# Mutating a nanobody against a bacterial HxlR-type protein

The target, a bacterial HTH hxlR-type domain-containing protein (possibly one domain of it), had this sequence: MLSRVGDKWSVFVIMMLGDGPKRFNELKRMINGISQRMLTLTLRGLERDGLVTRTIFPTIPPRVDYELTDLGRGLSRPVEALGKWAMEHLAQIEAARTRFDKRGEN

The starting binder, a nanobody of 113 residues, had this one: DVQLVESGGGLVQPGGSLRLSCAASESLAKYKIMAWYRQGPGEQRELVAVILSFGLANYADSVKGRFTISRDNAKNMVYLLMSNLRPEDTAVYYCNRVGYEPWGQGTQVTVSS

A model of the two together, with the target as the first chain:
Amino acid sequence: MLSRVGDKWSVFVIMMLGDGPKRFNELKRMINGISQRMLTLTLRGLERDGLVTRTIFPTIPPRVDYELTDLGRGLSRPVEALGKWAMEHLAQIEAARTRFDKRGEN
Amino acid sequence: DVQLVESGGGLVQPGGSLRLSCAASESLAKYKIMAWYRQGPGEQRELVAVILSFGLANYADSVKGRFTISRDNAKNMVYLLMSNLRPEDTAVYYCNRVGYEPWGQGTQVTVSS
Repeated sequence: MLSRVGDKWSVFVIMMLGDGPKRFNELKRMINGISQRMLTLTLRGLERDGLVTRTIFPTIPPRVDYELTDLGRGLSRPVEALGKWAMEHLAQIEAARTRFDKRGEN
Repeated sequence: DVQLVESGGGLVQPGGSLRLSCAASESLAKYKIMAWYRQGPGEQRELVAVILSFGLANYADSVKGRFTISRDNAKNMVYLLMSNLRPEDTAVYYCNRVGYEPWGQGTQVTVSS
């Protein structure tokens, strides 16, 4: 479980499902830099863990939606809190990174 | 239901800049993901950018590096700063929640000399 919340792609998928169901290609466009293969693996892992459910609607062609389960919604709160903290402190983190990199330069 | 009003479009020369605004009728803080879409002549509406409530943003490849989405939850505003505009950016631009069916009237952006 903790390895799941440490997985960047799983975190992004959970966040992008936070306000309702999405299709595969919607998620792929919403998540910068994710490959189709990586998104497929990530969604399968989240589904296996009971955090995401996959719903097939009998349309032509069939529509497939991904959605957080109740367990997944419970996890999305702490995940979003981590994301919020990271964004709020990004400048401070970047400044610290710069100081460290200057000490290790040559 | 939240009402979203787009504004700030206009006629601009290639290489120019525009800032689009999206005013919400109620607090945006409860909407986790906001987005800008666009629809060119004879084209389907496409996602341009998304932004989460805490500021994380992602962009379509066609606008990455040129457009910046932002949101001001205190003012109930979403913005799209468009730079280095090209004729291909000509479209009606829409602000919306991702996956929400009702659309506003949009704001027209026309890029031509």

Numbering is sequential along each chain, not an antibody scheme. Every structure and effect reported here was computed, not measured.

The site combined a largely nonpolar helical surface (target F12, M15, M16, M30, G83 and M87) with charged residues such as D19, K22, E80 and K84. From the binder's CDR1, K32 formed a salt bridge with target E80, and I33 lay against M16, D19 and M30. In CDR2, L52, F54 and L56 covered much of the nonpolar surface, while N58 hydrogen-bonded to the backbone of M30. V98 in CDR3 rested on target K22 and M30.

Each round mutated the best design so far and was compared with it.

## Round 1

I to R at position 33 made the modelled interaction much weaker. This CDR1 isoleucine had touched target M16, D19 and M30, but with arginine no reliable complex was predicted. Although D19 offered an opposite charge, a long, charged side chain probably fitted poorly beside the methionines. I33 stayed.

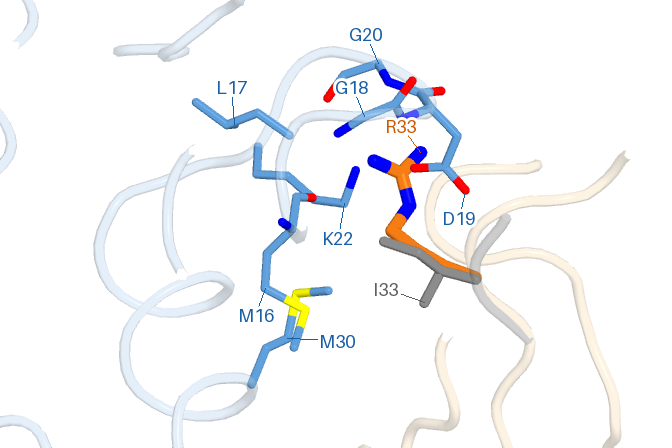
I to R at position 33, laid onto the earlier pose near M16, D19 and M30, with the old side chain gray, the new one orange and target residues blue. Dashes in these pictures mark polar contacts in a single prediction; the text follows the consensus of the predictions, so the two can differ.

## Round 2

V to L at position 50 came out ahead in the prediction. In CDR2, valine had only grazed target M30, whereas leucine, one carbon longer, reached both M16 and M30. The added nonpolar contact apparently outweighed binder I33's loss of packing against D19. This became the best design so far.

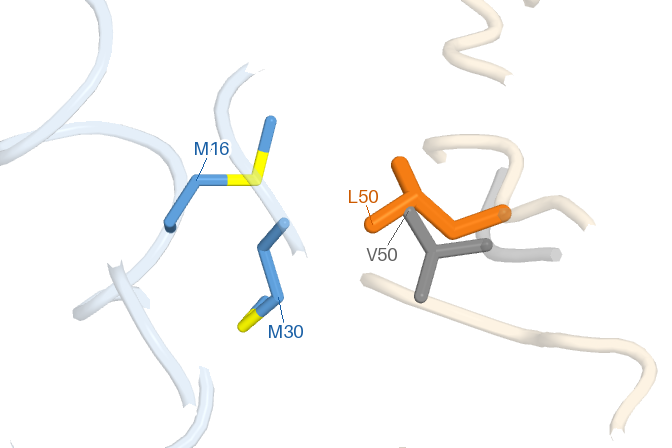
V to L at position 50, with target M16 and M30.

## Round 3

L to A at position 52, together with L to F at position 56, was disfavored by the calculation. Alanine gave up leucine's contacts with target M15 and M16, while phenylalanine met F12 in place of M15 and M87. Binder L47, in the framework, also left target R29. Reduced methionine coverage was a plausible cause, but neither mutation could be blamed alone. Both were dropped.

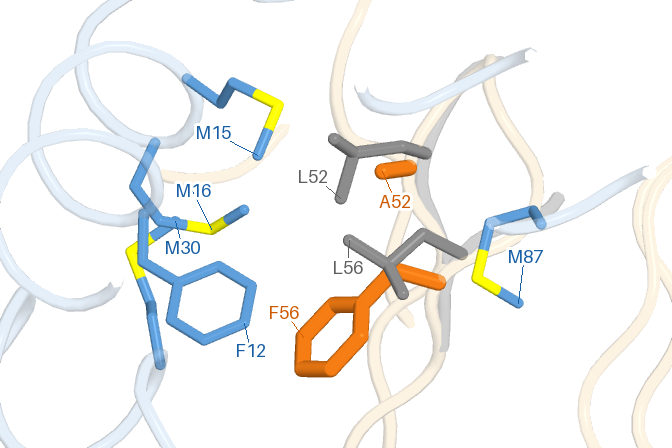
L to A at position 52 and L to F at position 56, near target F12, M15, M16 and M87.

## Round 4

N to Q at position 58 was computed to be favorable. This CDR2 amide still lay against target N32, but its hydrogen bond moved from the backbone of M30 to that of N32. Glutamine's extra methylene may have allowed better geometry against the target loop. Q58 joined L50 in the best design so far.

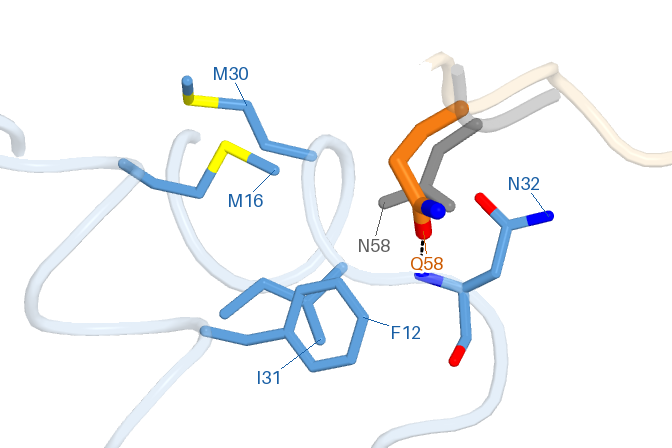
N to Q at position 58, beside target M30, I31 and N32.

## Round 5

F to Y at position 54 was predicted to be harmful. The CDR2 ring kept target E80, G83, K84 and M87 but lost M15, and binder K32 stopped packing against E80. The added hydroxyl may have shifted the ring away from a nonpolar spot. Phenylalanine was retained.

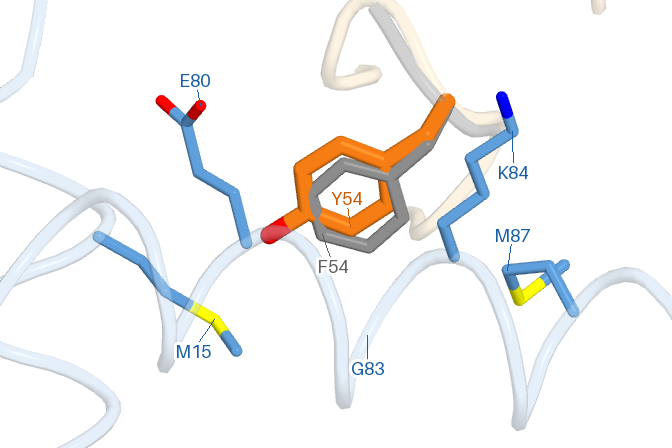
F to Y at position 54, among target M15, E80, G83, K84 and M87.

## Round 6

I to R at position 33, now alongside L50 and Q58, came out far behind in the prediction. Isoleucine had been touching target M16 and hydrogen-bonding through its backbone to D19. Arginine again left no credible binding arrangement, suggesting that the mismatch was local to this position. It was discarded.

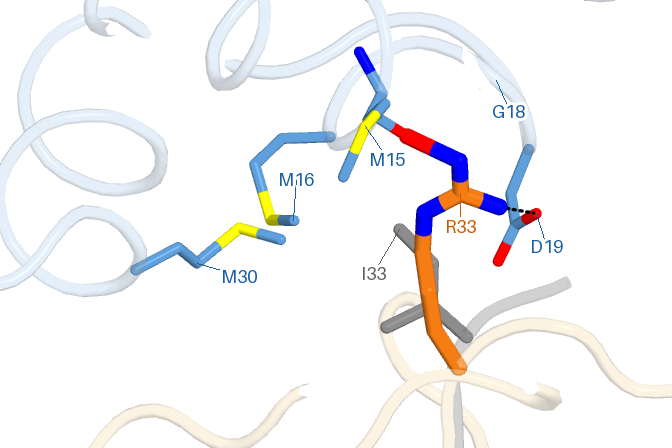
I to R at position 33, near target M16, D19 and M30.

## Round 7

Y to I at position 31 was predicted to be harmless, though it brought no gain. The CDR1 tyrosine had only brushed target D19, and isoleucine made no lasting contact, so there was probably little to lose. The best design so far kept Y31.

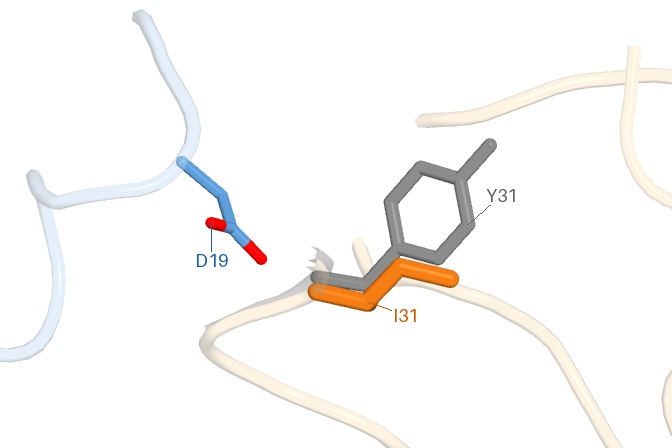
Y to I at position 31, with target D19.

## Round 8

V to L at position 98 was strongly disfavored by the calculation. Leucine touched the same target residues as valine, K22 and M30, and binder Y100 even gained hydrogen bonds to K22 and the backbone of P21. These contacts did not explain the setback. V98 remained in CDR3.

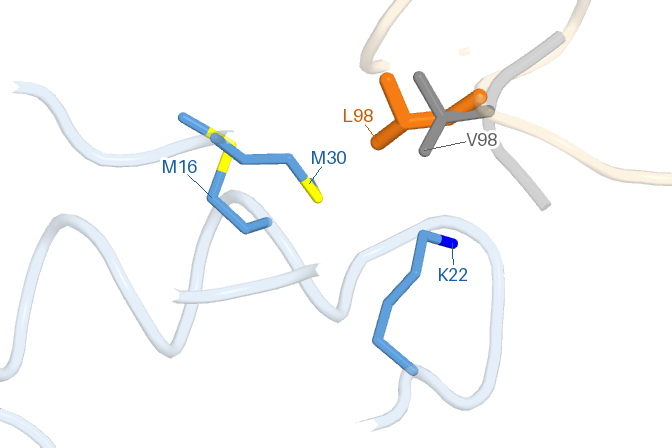
V to L at position 98, near target M16, K22 and M30.

## Round 9

With F to S at position 54, the modelled interaction got far weaker. Phenylalanine had spanned target M15, E80, G83, K84 and M87, while the serine variant could not be placed with confidence. A small polar group presumably could not replace that broad surface, and the mutation was dropped.

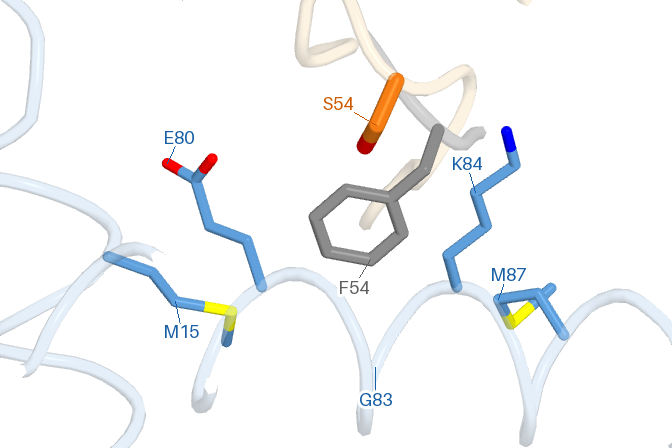
F to S at position 54, with target M15, G83, K84 and M87.

## Round 10

L to S at position 56 was computed to be very unfavorable. Leucine had rested on target M15 and M87, but serine scarcely reached M87. Binder L52 also lost target M16, and V98 lost K22, suggesting that removing this nonpolar support loosened the wider interface. L56 stayed.

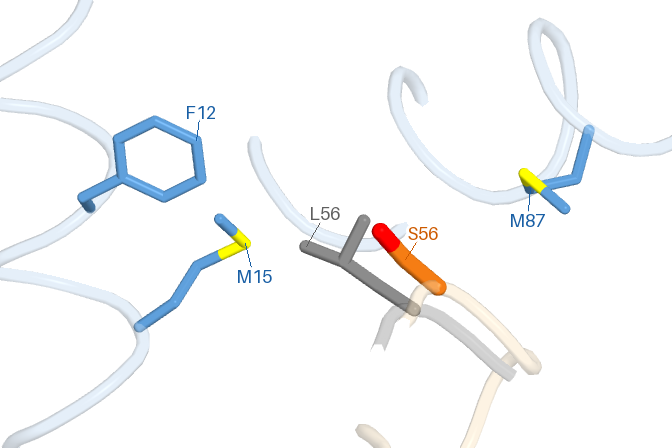
L to S at position 56, near target F12, M15 and M87.

## Round 11

L to V at position 56 came out behind in the prediction. Valine held target M87 but missed M15. Binder Q58 gained target F12, yet Q58 and Y59 lost contacts with N32, and F54 left M87. Staying nonpolar probably made this milder than serine, but leucine's reach seemed to matter, and leucine was kept.

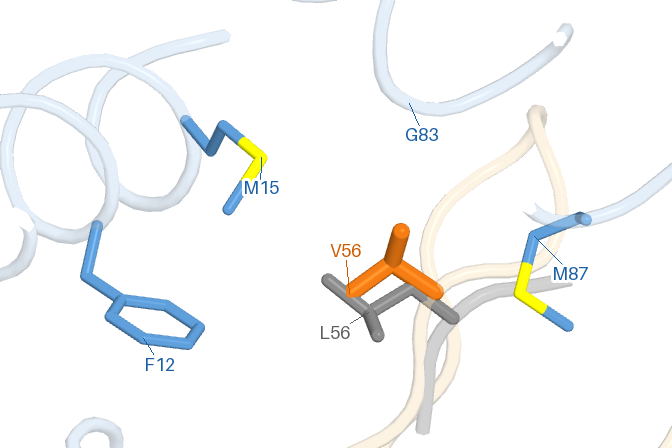
L to V at position 56, near target F12, M15, G83 and M87.

## Round 12

F to T at position 54 made the modelled interaction weaker. Threonine preserved contact with target E80 and K84 but gave up M15, G83 and M87. It was likely too small to cover the nonpolar part of the patch, and was not carried forward.

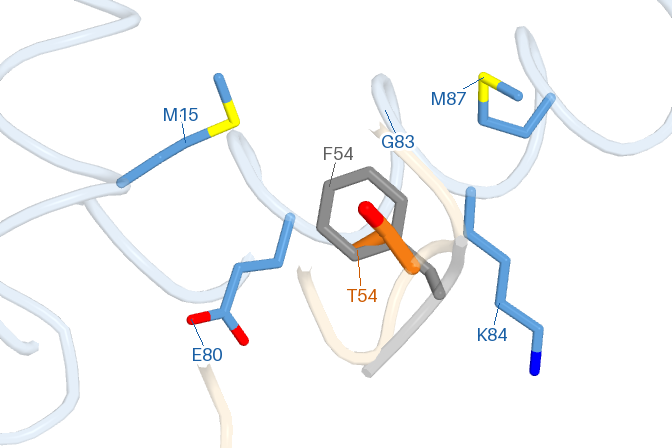
F to T at position 54, with target M15, E80, K84 and M87.

## Round 13

Y to L at position 31 was about neutral in the calculation. Tyrosine's faint contact with target D19 disappeared, as did the backbone hydrogen bonds from binder K32 and I33 to D19, and K32's packing on it. Those contacts apparently contributed little here. Y31 remained.

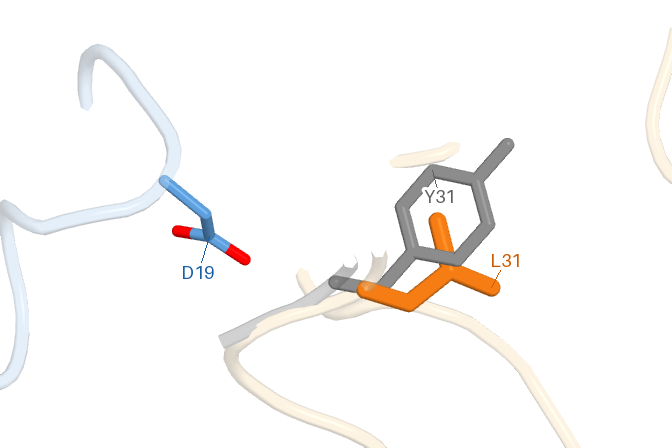
Y to L at position 31, with target D19.

## Round 14

S to W at position 53, together with G to S at position 99, made the modelled interaction stronger. In CDR2, serine had made no consistent contact, whereas tryptophan lay against target E80 and K84 and hydrogen-bonded to E80. In CDR3, glycine had hardly touched target E26, and serine now hydrogen-bonded to it.

Each mutation offered a donor to an acidic residue, but their contributions could not be separated. Both entered the best design so far.

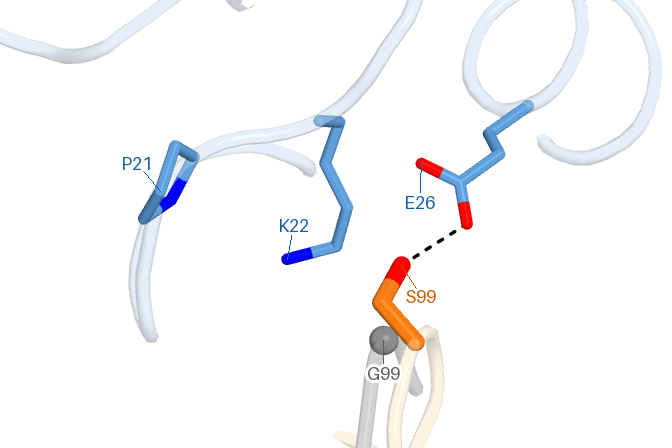
G to S at position 99, near target P21, K22 and E26.

## Round 15

L to T at position 50 was predicted to be very harmful. Leucine's packing on target M16 and M30 shrank to a glancing touch on M30, although binder I33 gained contact with M30. Like the original valine, threonine is short and beta-branched, and probably could not span both methionines. L50 was retained.

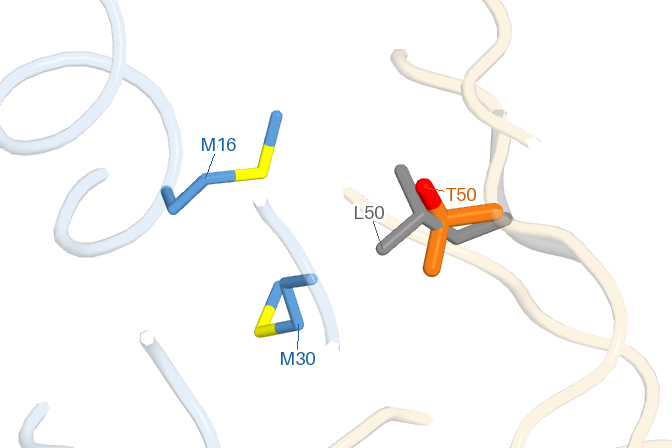
L to T at position 50, with target M16 and M30.

## Round 16

I to T at position 33, combined with F to M at position 54, was computed to be unfavorable. Threonine kept the backbone hydrogen bond to target D19 but no longer packed on M16 or D19. Methionine held E80, G83 and K84 but lost M15 and M87.

Elsewhere, binder Q58 gained target M30, L56 left M15, and W53 lost its hydrogen bond to E80. Either mutation could have been responsible, and neither was kept.

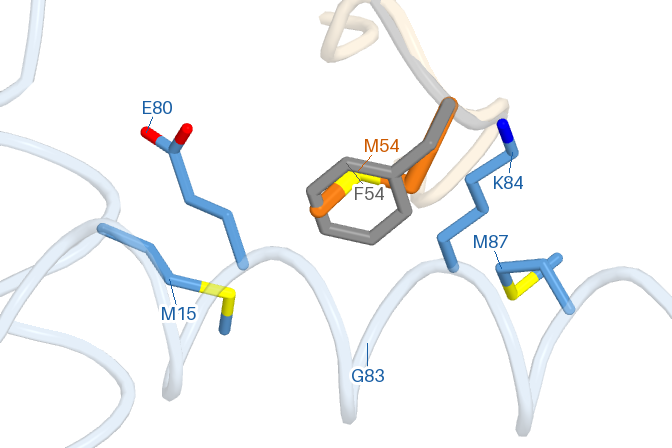
F to M at position 54, among target M15, E80, G83, K84 and M87.

## Round 17

F to Y at position 54, now next to W53, came out far behind in the prediction. Tyrosine again lost target M15 while keeping the ring's other partners, and W53's hydrogen bond to E80 disappeared. Disturbing that neighbor may explain why the penalty exceeded that of round 5. F54 stayed.

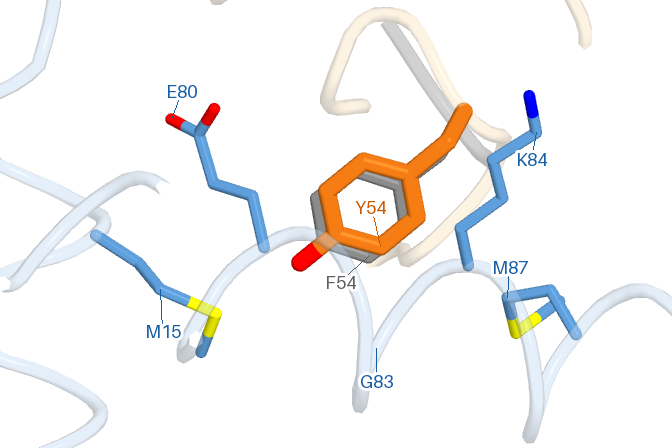
F to Y at position 54, with target M15, E80, K84 and M87.

## Round 18

Q to Y at position 58, paired with S to Y at position 99, was heavily disfavored by the calculation. Y58 lay against target M16 and N32, and Y99 against K22, E26 and M30, but the hydrogen bonds to N32's backbone and to E26 were gone. Binder L47 also left target R29. Extra bulk seemed a poor substitute for those bonds, though the two effects were not isolated. Both mutations were discarded.

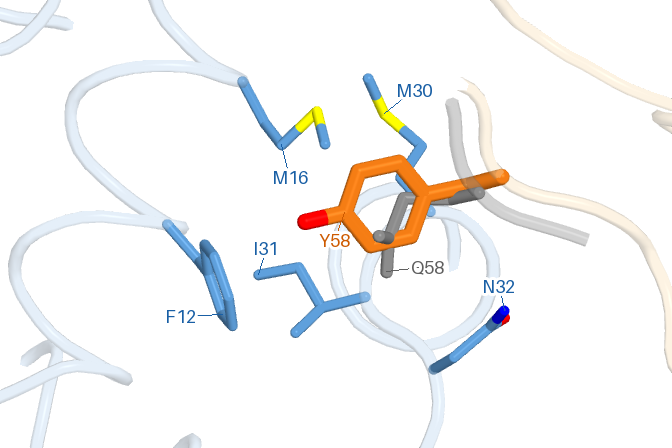
Q to Y at position 58, near target M16, M30 and N32.

## What this target wants from a binder

The best design overall came from round 14 and carried V to L at position 50, S to W at position 53, N to Q at position 58 and G to S at position 99. It came out far ahead of the start in the prediction, with a confidently modelled interface.

Its sequence was: DVQLVESGGGLVQPGGSLRLSCAASESLAKYKIMAWYRQGPGEQRELVALILWFGLAQYADSVKGRFTISRDNAKNMVYLLMSNLRPEDTAVYYCNRVSYEPWGQGTQVTVSS

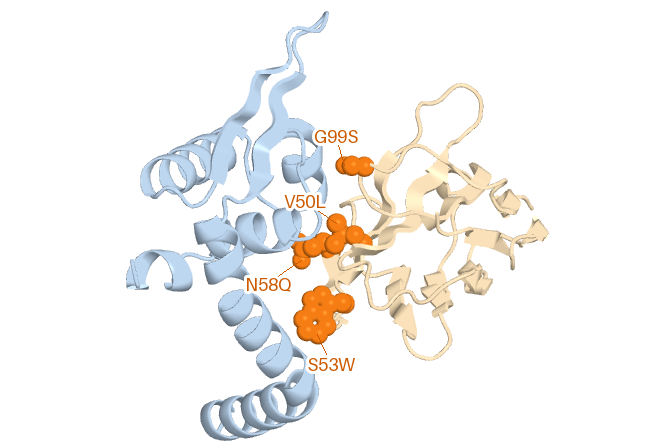
The whole final complex, with the target pale blue, the binder pale orange and side chains that differ from the start as orange spheres.

The predictions favored nonpolar side chains fitted to the target's methionines, mostly from CDR2. Binder L50 bridged M16 and M30, L52 covered M15 and M16, and L56 reached F12, M15 and M87. F54 outperformed every replacement tried, none of which showed its contact with M15. Binder I33, L47 and V98 extended the packing.

Around that core, the calculations favored well-placed polar partners: binder Q58 for the backbone of target N32 and, tested only as a pair, W53 for E80 and S99 for E26. Binder K32 kept its salt bridge to E80, while position 31 tolerated both substitutions.

The predictions argued against arginine at position 33, shorter or polar side chains at 50 and 56, a smaller side chain or added hydroxyl at 54, leucine at 98, and tyrosines at 58 and 99 together.